# Designing a minibinder for flavin reductase

The target is flavin reductase from Thermoprotei.

Target sequence: MDDHERKELLKKFMRKVAQPVFIVTAKAGESFAGFTASSVTSLSLNPPLFMVGVEKGTNSEKVMREAKSFAISILVEGQEWIARKMAERVPALEKLSSVGYVLINDVPVIKDSQAYVILEKRGIWDIGDHIVVVGEVIDGIVRDFSKPLVYHEREYTTSC

Starting binder sequence: SINFTFDPDFAKEVASTPLGKKFLEKMLERMRNAPPLKGILKIKLAITLEIKLMRAAYEGFKSEEEVEEALDEFDEIMEYLSS

Predicted starting complex, target first:
Amino acid sequence: MDDHERKELLKKFMRKVAQPVFIVTAKAGESFAGFTASSVTSLSLNPPLFMVGVEKGTNSEKVMREAKSFAISILVEGQEWIARKMAERVPALEKLSSVGYVLINDVPVIKDSQAYVILEKRGIWDIGDHIVVVGEVIDGIVRDFSKPLVYHEREYTTSC
Amino acid sequence: SINFTFDPDFAKEVASTPLGKKFLEKMLERMRNAPPLKGILKIKLAITLEIKLMRAAYEGFKSEEEVEEALDEFDEIMEYLSS
Repeated sequence: MDDHERKELLKKFMRKVAQPVFIVTAKAGESFAGFTASSVTSLSLNPPLFMVGVEKGTNSEKVMREAKSFAISILVEGQEWIARKMAERVPALEKLSSVGYVLINDVPVIKDSQAYVILEKRGIWDIGDHIVVVGEVIDGIVRDFSKPLVYHEREYTTSC
Repeated sequence: SINFTFDPDFAKEVASTPLGKKFLEKMLERMRNAPPLKGILKIKLAITLEIKLMRAAYEGFKSEEEVEEALDEFDEIMEYLSS
């Protein structure tokens, strides 16, 4: 199997995986980052760490390298349009203004988010065509909800 | 060396005390000189350890003995991960 075939196999396989849907948001000075992501992973409980993969050569990389803090939000049933909008390749402030956001200690957070965490950046792991931003949870809210948004078969849906 | 860099503001906070500064200088030297780790799991463990020890330094070491214990812990685990 050649390189092209292996890459296509990976894409086909990942379409069958139900993936979590996160929104990652940050502000560095007057510059904003905001994007729909599935590359968010808990790294440790003690200390409470998350990892966020960010593609190199993007505005998001520039902002995430400069930001002191960032947020991760979970989306729920009825918020599929937010996931689609925040996945668009347009200026981050345009997207954020369209979906609605608030600033919490100068960190943008999706308006009406049912669950979000605020993180302080602890470092960056430089790897291949991505960086991995490591953040420590310092604040957040988790409201009671039962139907988180998932990405499956190239569509946004909910858990059963 | 692993390709992980502490956030500058985090490092500045750790270096705000004499013991924290001593720890940070010795820790950064170790990170620069560390052999490469093979495998994502080993790299994740190293990053977690590095941040854990930096948090301990931020919370305040009480003595030079605690600084040396933290550095010894790093050395032991990194030797294991590099084997």

Nothing here is measured in a lab: all structures and effects on binding are computed predictions.

## Helix 3 and strand 1

Problem: Would the binder bind better or worse after I43Q?

Solution: Neither; predicted binding is similar, so the starting design stays. In the binder's helix 3, isoleucine and glutamine both rest against target W125, and binder K44 now reaches that ring too. The position apparently tolerates a polar side chain.

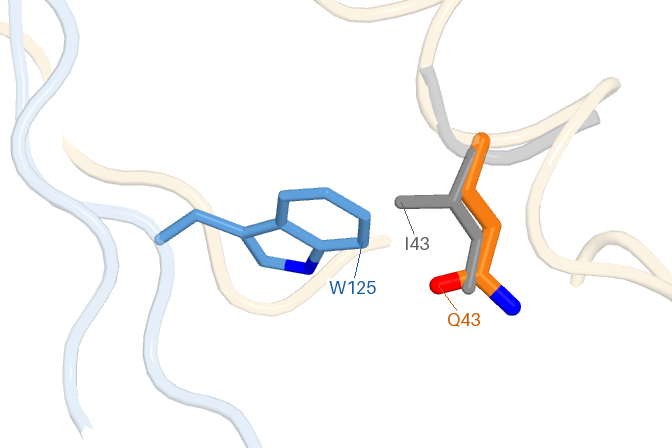
I43Q beside target W125, with the old side chain in gray, the new one in orange and the target in blue. Here and below, any dashes link polar atoms that lie close in one sampled model; the text counts only contacts that most of the models share.

Problem: Does the R55Q variant show enhanced affinity over the best design so far?

Solution: No, predicted affinity is greatly diminished. Binder R55, in helix 3, lies against target P47 and forms a salt bridge with target E136. Glutamine is shorter and uncharged, and the variant has no reliably placed complex. Losing the charge pair is a likely cause.

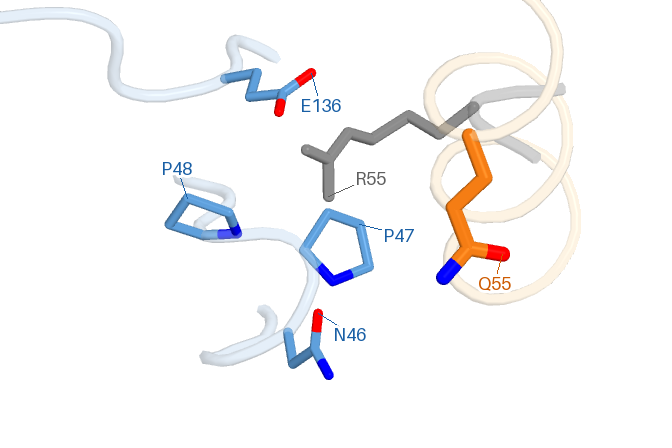
R55Q laid onto the earlier design's pose, with target N46, P47, P48 and E136.

Problem: How does the F4Y variant stack up against the best design so far?

Solution: Far behind it in predicted binding. Binder F4, in strand 1, nestles among target G123, I124, W125 and V134. Tyrosine adds only a hydroxyl, yet the binder's placement becomes uncertain. Perhaps this largely nonpolar patch has no room or hydrogen-bond partner for it.

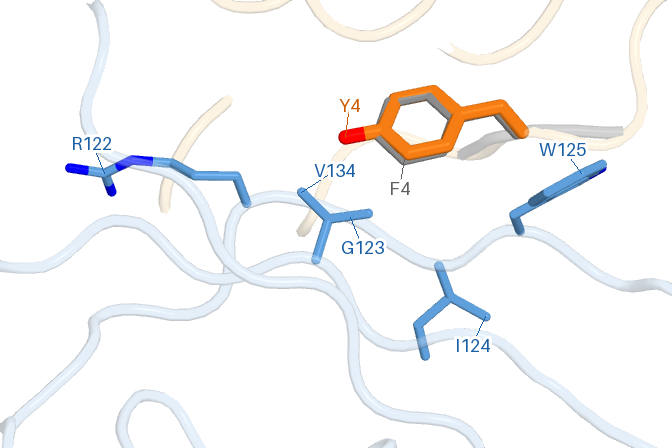
F4Y with target R122, G123, I124, W125 and V134.

## Helix 1 and the strand before it

Problem: Is complex formation favored or disfavored by A11E?

Solution: Favored, according to the prediction, and A11E is carried forward. Neither alanine nor glutamate at this helix 1 position keeps a lasting contact with the target, so the contacts do not explain the gain.

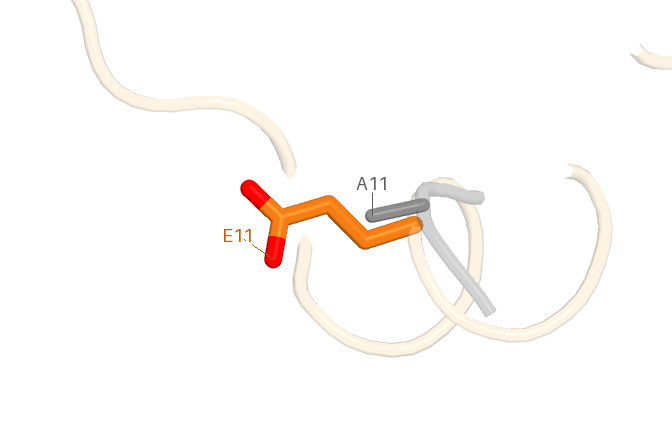
A11E, with no target residue close enough to draw.

Problem: What is the impact of F4M on binding strength?

Solution: Predicted binding strength decreases sharply. Where the phenylalanine ring fits against target G123, I124, W125 and V134, methionine only grazes I124 and V134. Binder N3 also loses its backbone hydrogen bond to target D126. Together with F4Y, this suggests that the site needs a side chain that is both flat and nonpolar, which may also steady the neighboring backbone.

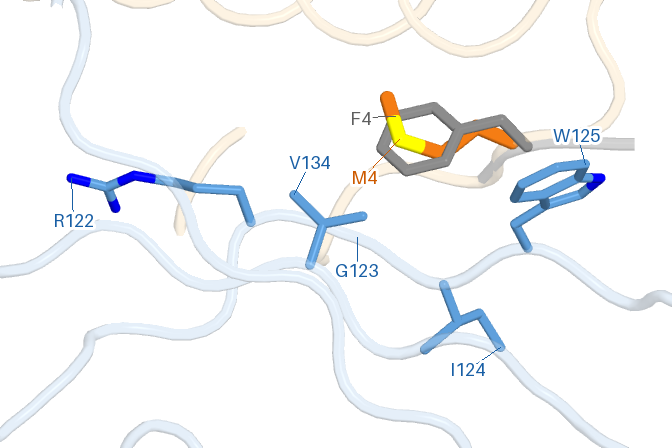
F4M with target R122, G123, I124, W125 and V134.

Problem: Which label fits F6L: beneficial, detrimental or neutral?

Solution: Detrimental to predicted binding. At this strand 1 position, phenylalanine and leucine both just brush target R122 and G123, so the contacts offer no explanation. The ring might instead support the binder's own fold.

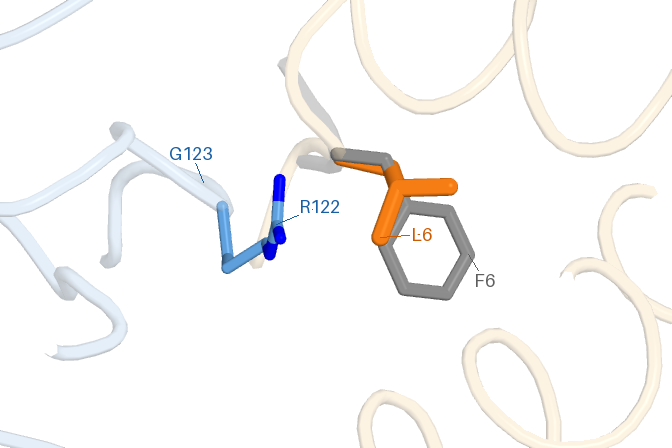
F6L near target R122 and G123.

## Helix 3 and the loops

Problem: Would the binder bind better or worse after I43Q+T48V?

Solution: Neither; binding is expected to be similar, and the pair is set aside. Binder Q43 keeps the contact with target W125, again joined by binder K44. Further along helix 3, T48 only skims target L43, S44 and P47, whereas valine settles against L43 and S44. The closer fit brings no evident gain in this combination.

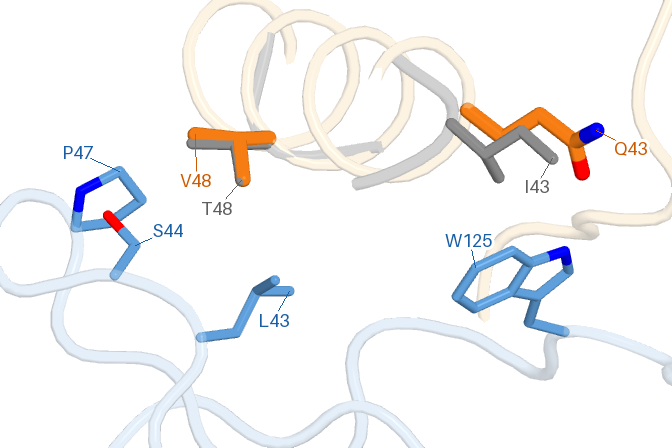
I43Q+T48V with target L43, S44, P47 and W125.

Problem: Does the I2L+P36E variant show enhanced affinity over the best design so far?

Solution: No, computed affinity is comparable, and neither mutation is kept. Both sit in binder loops, at positions that start without a stable target contact. L2 gains a hydrogen bond to target W125 through its backbone, while E36 remains unengaged. An extra hydrogen bond need not add much, since it often just replaces one to water.

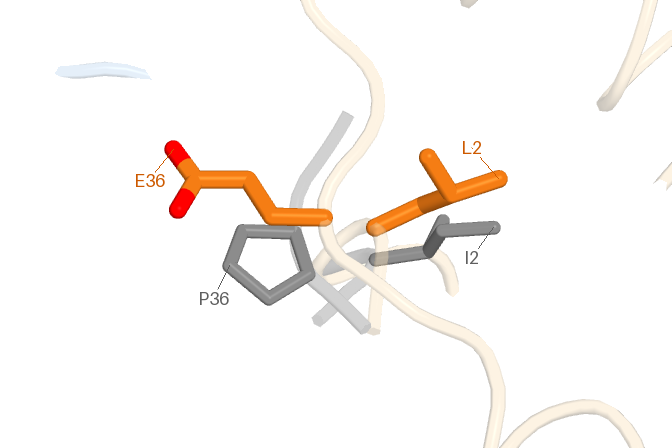
I2L+P36E, with no target residue near enough to show.

Problem: How does the T48V+R55K variant stack up against the best design so far?

Solution: Roughly level in modelled binding, so it is not adopted. Binder V48 again sits more snugly than threonine against target L43 and S44. Binder K55 gives up arginine's contact with target P47 but preserves the salt bridge to target E136, which may be the more important interaction.

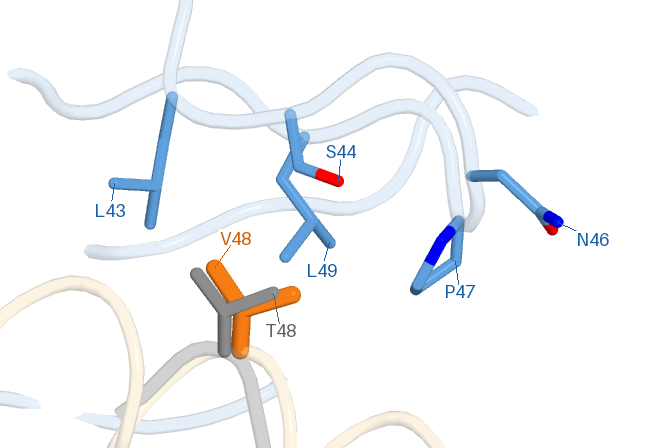
T48V with target L43, S44, N46, P47 and L49.

Problem: Is complex formation favored or disfavored by L45R+T48V?

Solution: It is predicted to be favored, and both mutations join A11E in the best design so far. Valine replaces threonine's hydroxyl with a methyl group and presses against target L43 and S44, a reasonable match for the nonpolar leucine. Binder position 45, also in helix 3, has no persistent target contact before or after. Since the earlier pairs containing T48V come out level, its contacts do not fully explain the gain, and neither mutation can take sole credit.

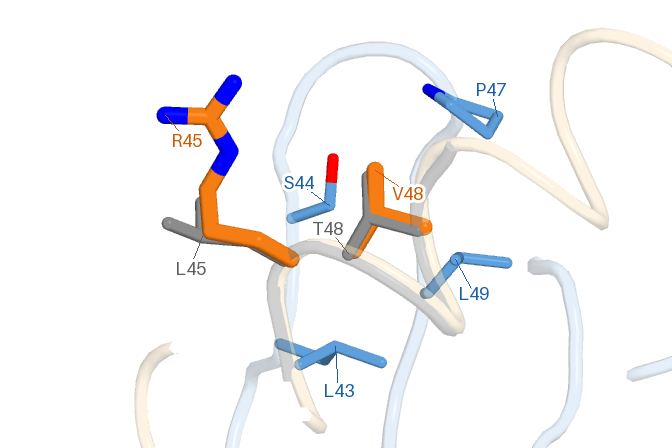
L45R+T48V with target L43, S44, P47 and L49.

Problem: What is the impact of R55K alone on binding strength?

Solution: Predicted binding strength is essentially unaffected, and arginine stays. Here lysine retains both the contact with target P47 and the salt bridge to target E136. Set beside R55Q, this suggests that a positive charge on a long side chain matters more than arginine's particular shape.

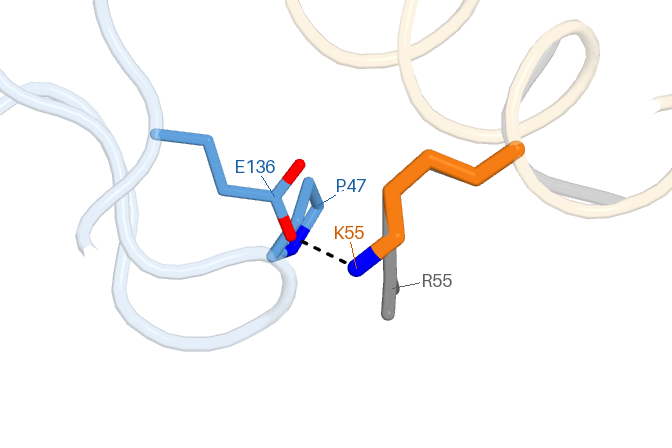
R55K with target P47 and E136.

## Across the binder's helices

Problem: Is F10P+V48T beneficial, detrimental or neutral?

Solution: Strongly detrimental to predicted binding. Beforehand, binder F10 in helix 1 leans on target R122, and binder V48 meets target L43 and S44. Afterwards, no dependable arrangement of the complex emerges. Proline lacks a backbone amide hydrogen and can distort a helix, while threonine at 48 is tolerated in earlier designs. That makes F10P the likelier culprit, although it is not tested alone.

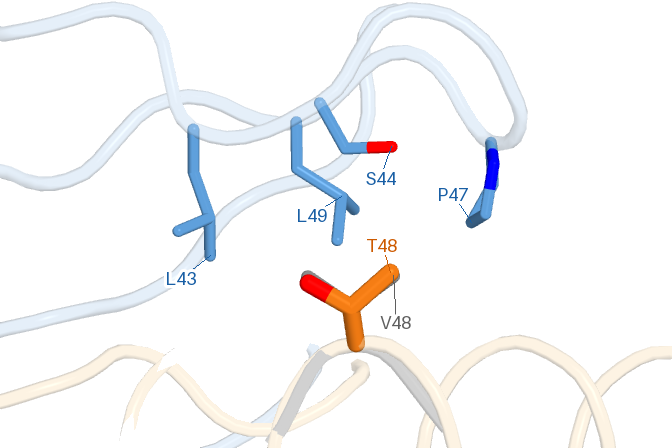
V48T laid onto the earlier design's pose, with target L43, S44, P47 and L49.

Problem: Would the binder bind better or worse after E13D+I43Q?

Solution: Better, by prediction, and both mutations are carried forward. Binder E13, in helix 1, sits near target E120, bringing like charges together. The shorter aspartate has no regular contact with the target. Binder Q43 takes isoleucine's place against target W125, and binder K44 gains its contact with that ring. I43Q alone is neutral in the starting design, so relief of repulsion is a plausible explanation, but the mutations could also be acting together.

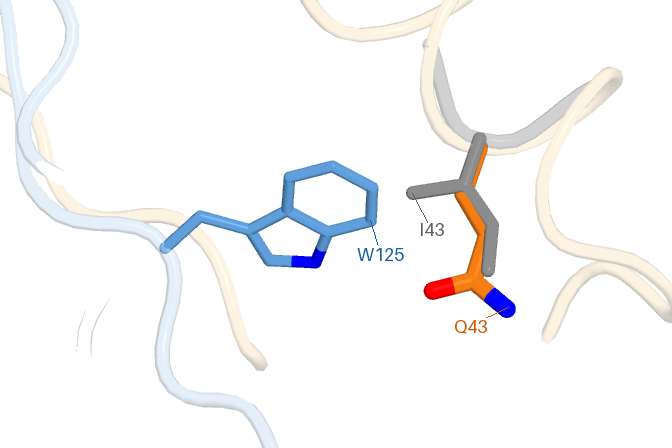
I43Q beside target W125.

Problem: Does the F10I+R55Y variant show enhanced affinity over the best design so far?

Solution: No, modelled affinity is much diminished. Binder I10 still touches target R122, as phenylalanine does. Binder Y55 lies against target P47, R122 and E136 and hydrogen-bonds to the latter two, but the salt bridge to E136 is gone. Elsewhere, binder D9 gains a salt bridge to target K68, while binder I51 loses contact with target R122 and V134. The new interactions apparently cannot make up for the lost charge pair and packing, though the blame cannot be divided between the mutations.

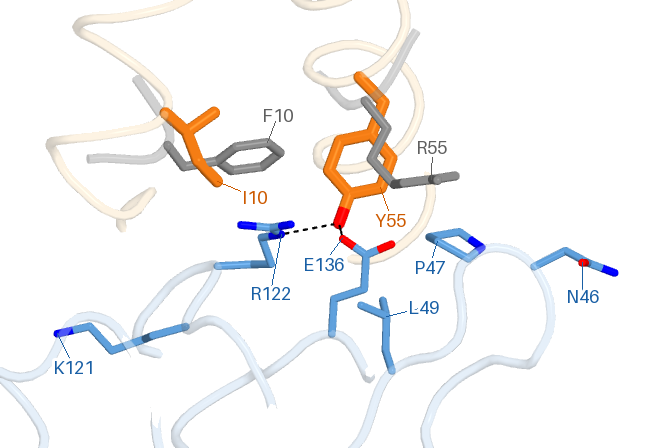
F10I+R55Y with target N46, P47, L49, K121, R122 and E136.

Problem: How does the I51A variant stack up against the best design so far?

Solution: Far behind it in computed binding. Binder I51 reaches from helix 3 to target L49, R122 and V134, whereas alanine makes only glancing contact with target P47 and L49. Trimming the side chain to a methyl group probably leaves a gap over a mostly hydrophobic surface.

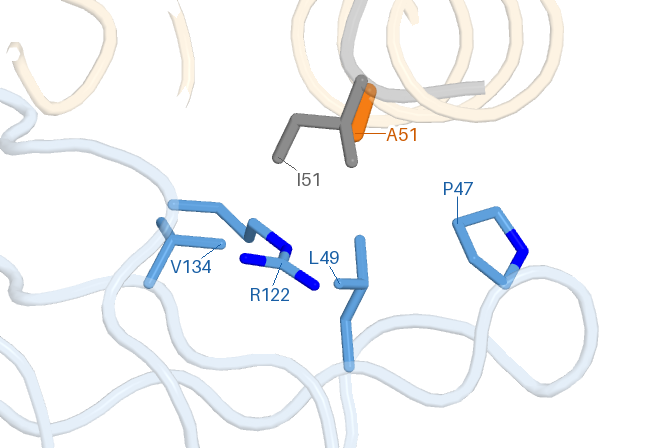
I51A with target P47, L49, R122 and V134.

Problem: Is complex formation favored or disfavored by R32K+L41A?

Solution: Neither; formation is predicted to be about the same, and the pair is not kept. Binder positions 32, in helix 2, and 41, in helix 3, make no sustained target contact in either form. That may be why shrinking a side chain to alanine is tolerated at 41 but not at 51.

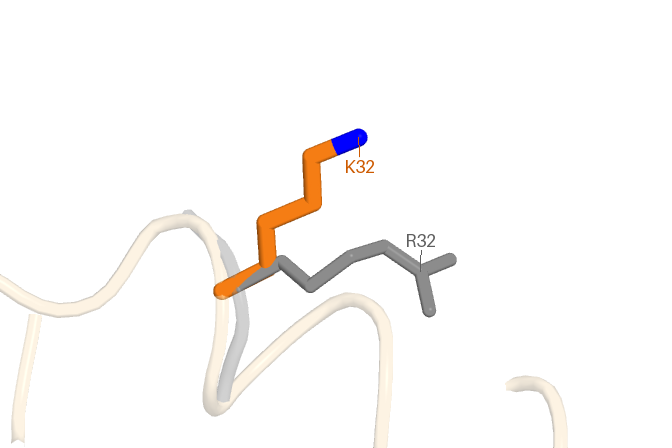
R32K, with no target residue close enough to draw.

## The whole interface

The best design overall carries A11E+E13D+I43Q+L45R+T48V. It is predicted to bind far better than the starting design, and its interface is modelled with confidence.

Final binder sequence: SINFTFDPDFEKDVASTPLGKKFLEKMLERMRNAPPLKGILKQKRAIVLEIKLMRAAYEGFKSEEEVEEALDEFDEIMEYLSS

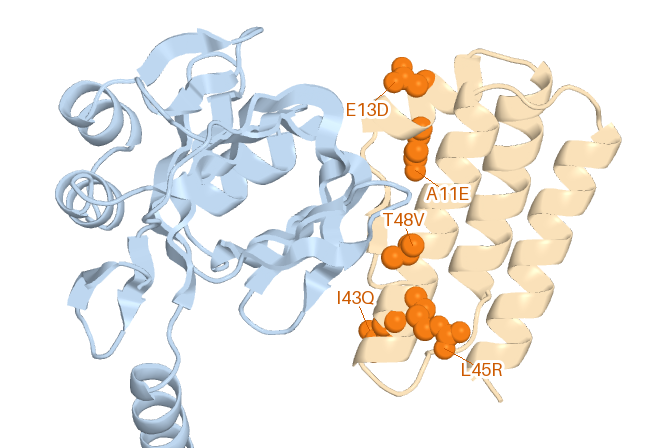
The final complex, with the target in pale blue, the binder in pale orange and the side chains that differ from the start as orange spheres.

Along the target strand running from K121 to D126, the predictions favor a binder that pairs backbone to backbone. Binder N3, T5 and D7 hydrogen-bond to target D126, I124 and R122 respectively, and D7 adds a salt bridge to target K121. Phenylalanine is preferred at binder position 4, where it appears to anchor this stretch, and at position 6, despite little contact there. Binder F10 covers target R122.

On the binder's helix 3, the predictions favor a bulky hydrophobic residue at 51, facing target L49 and V134, and arginine or lysine at 55, facing target E136. Binder I40, Q43, K44 and I47 gather around target W125, with either isoleucine or glutamine acceptable at 43. Valine at 48 fits against target L43 and S44 and is favored together with binder R45. Glutamate is favored at binder position 11, for reasons the contacts do not reveal.

The predictions argue against tyrosine or methionine at binder position 4, leucine at 6, alanine at 51 and an uncharged residue at 55. More tentatively, since the evidence comes from paired mutations, they also discourage proline at 10 and a negative side chain at 13 long enough to approach target E120.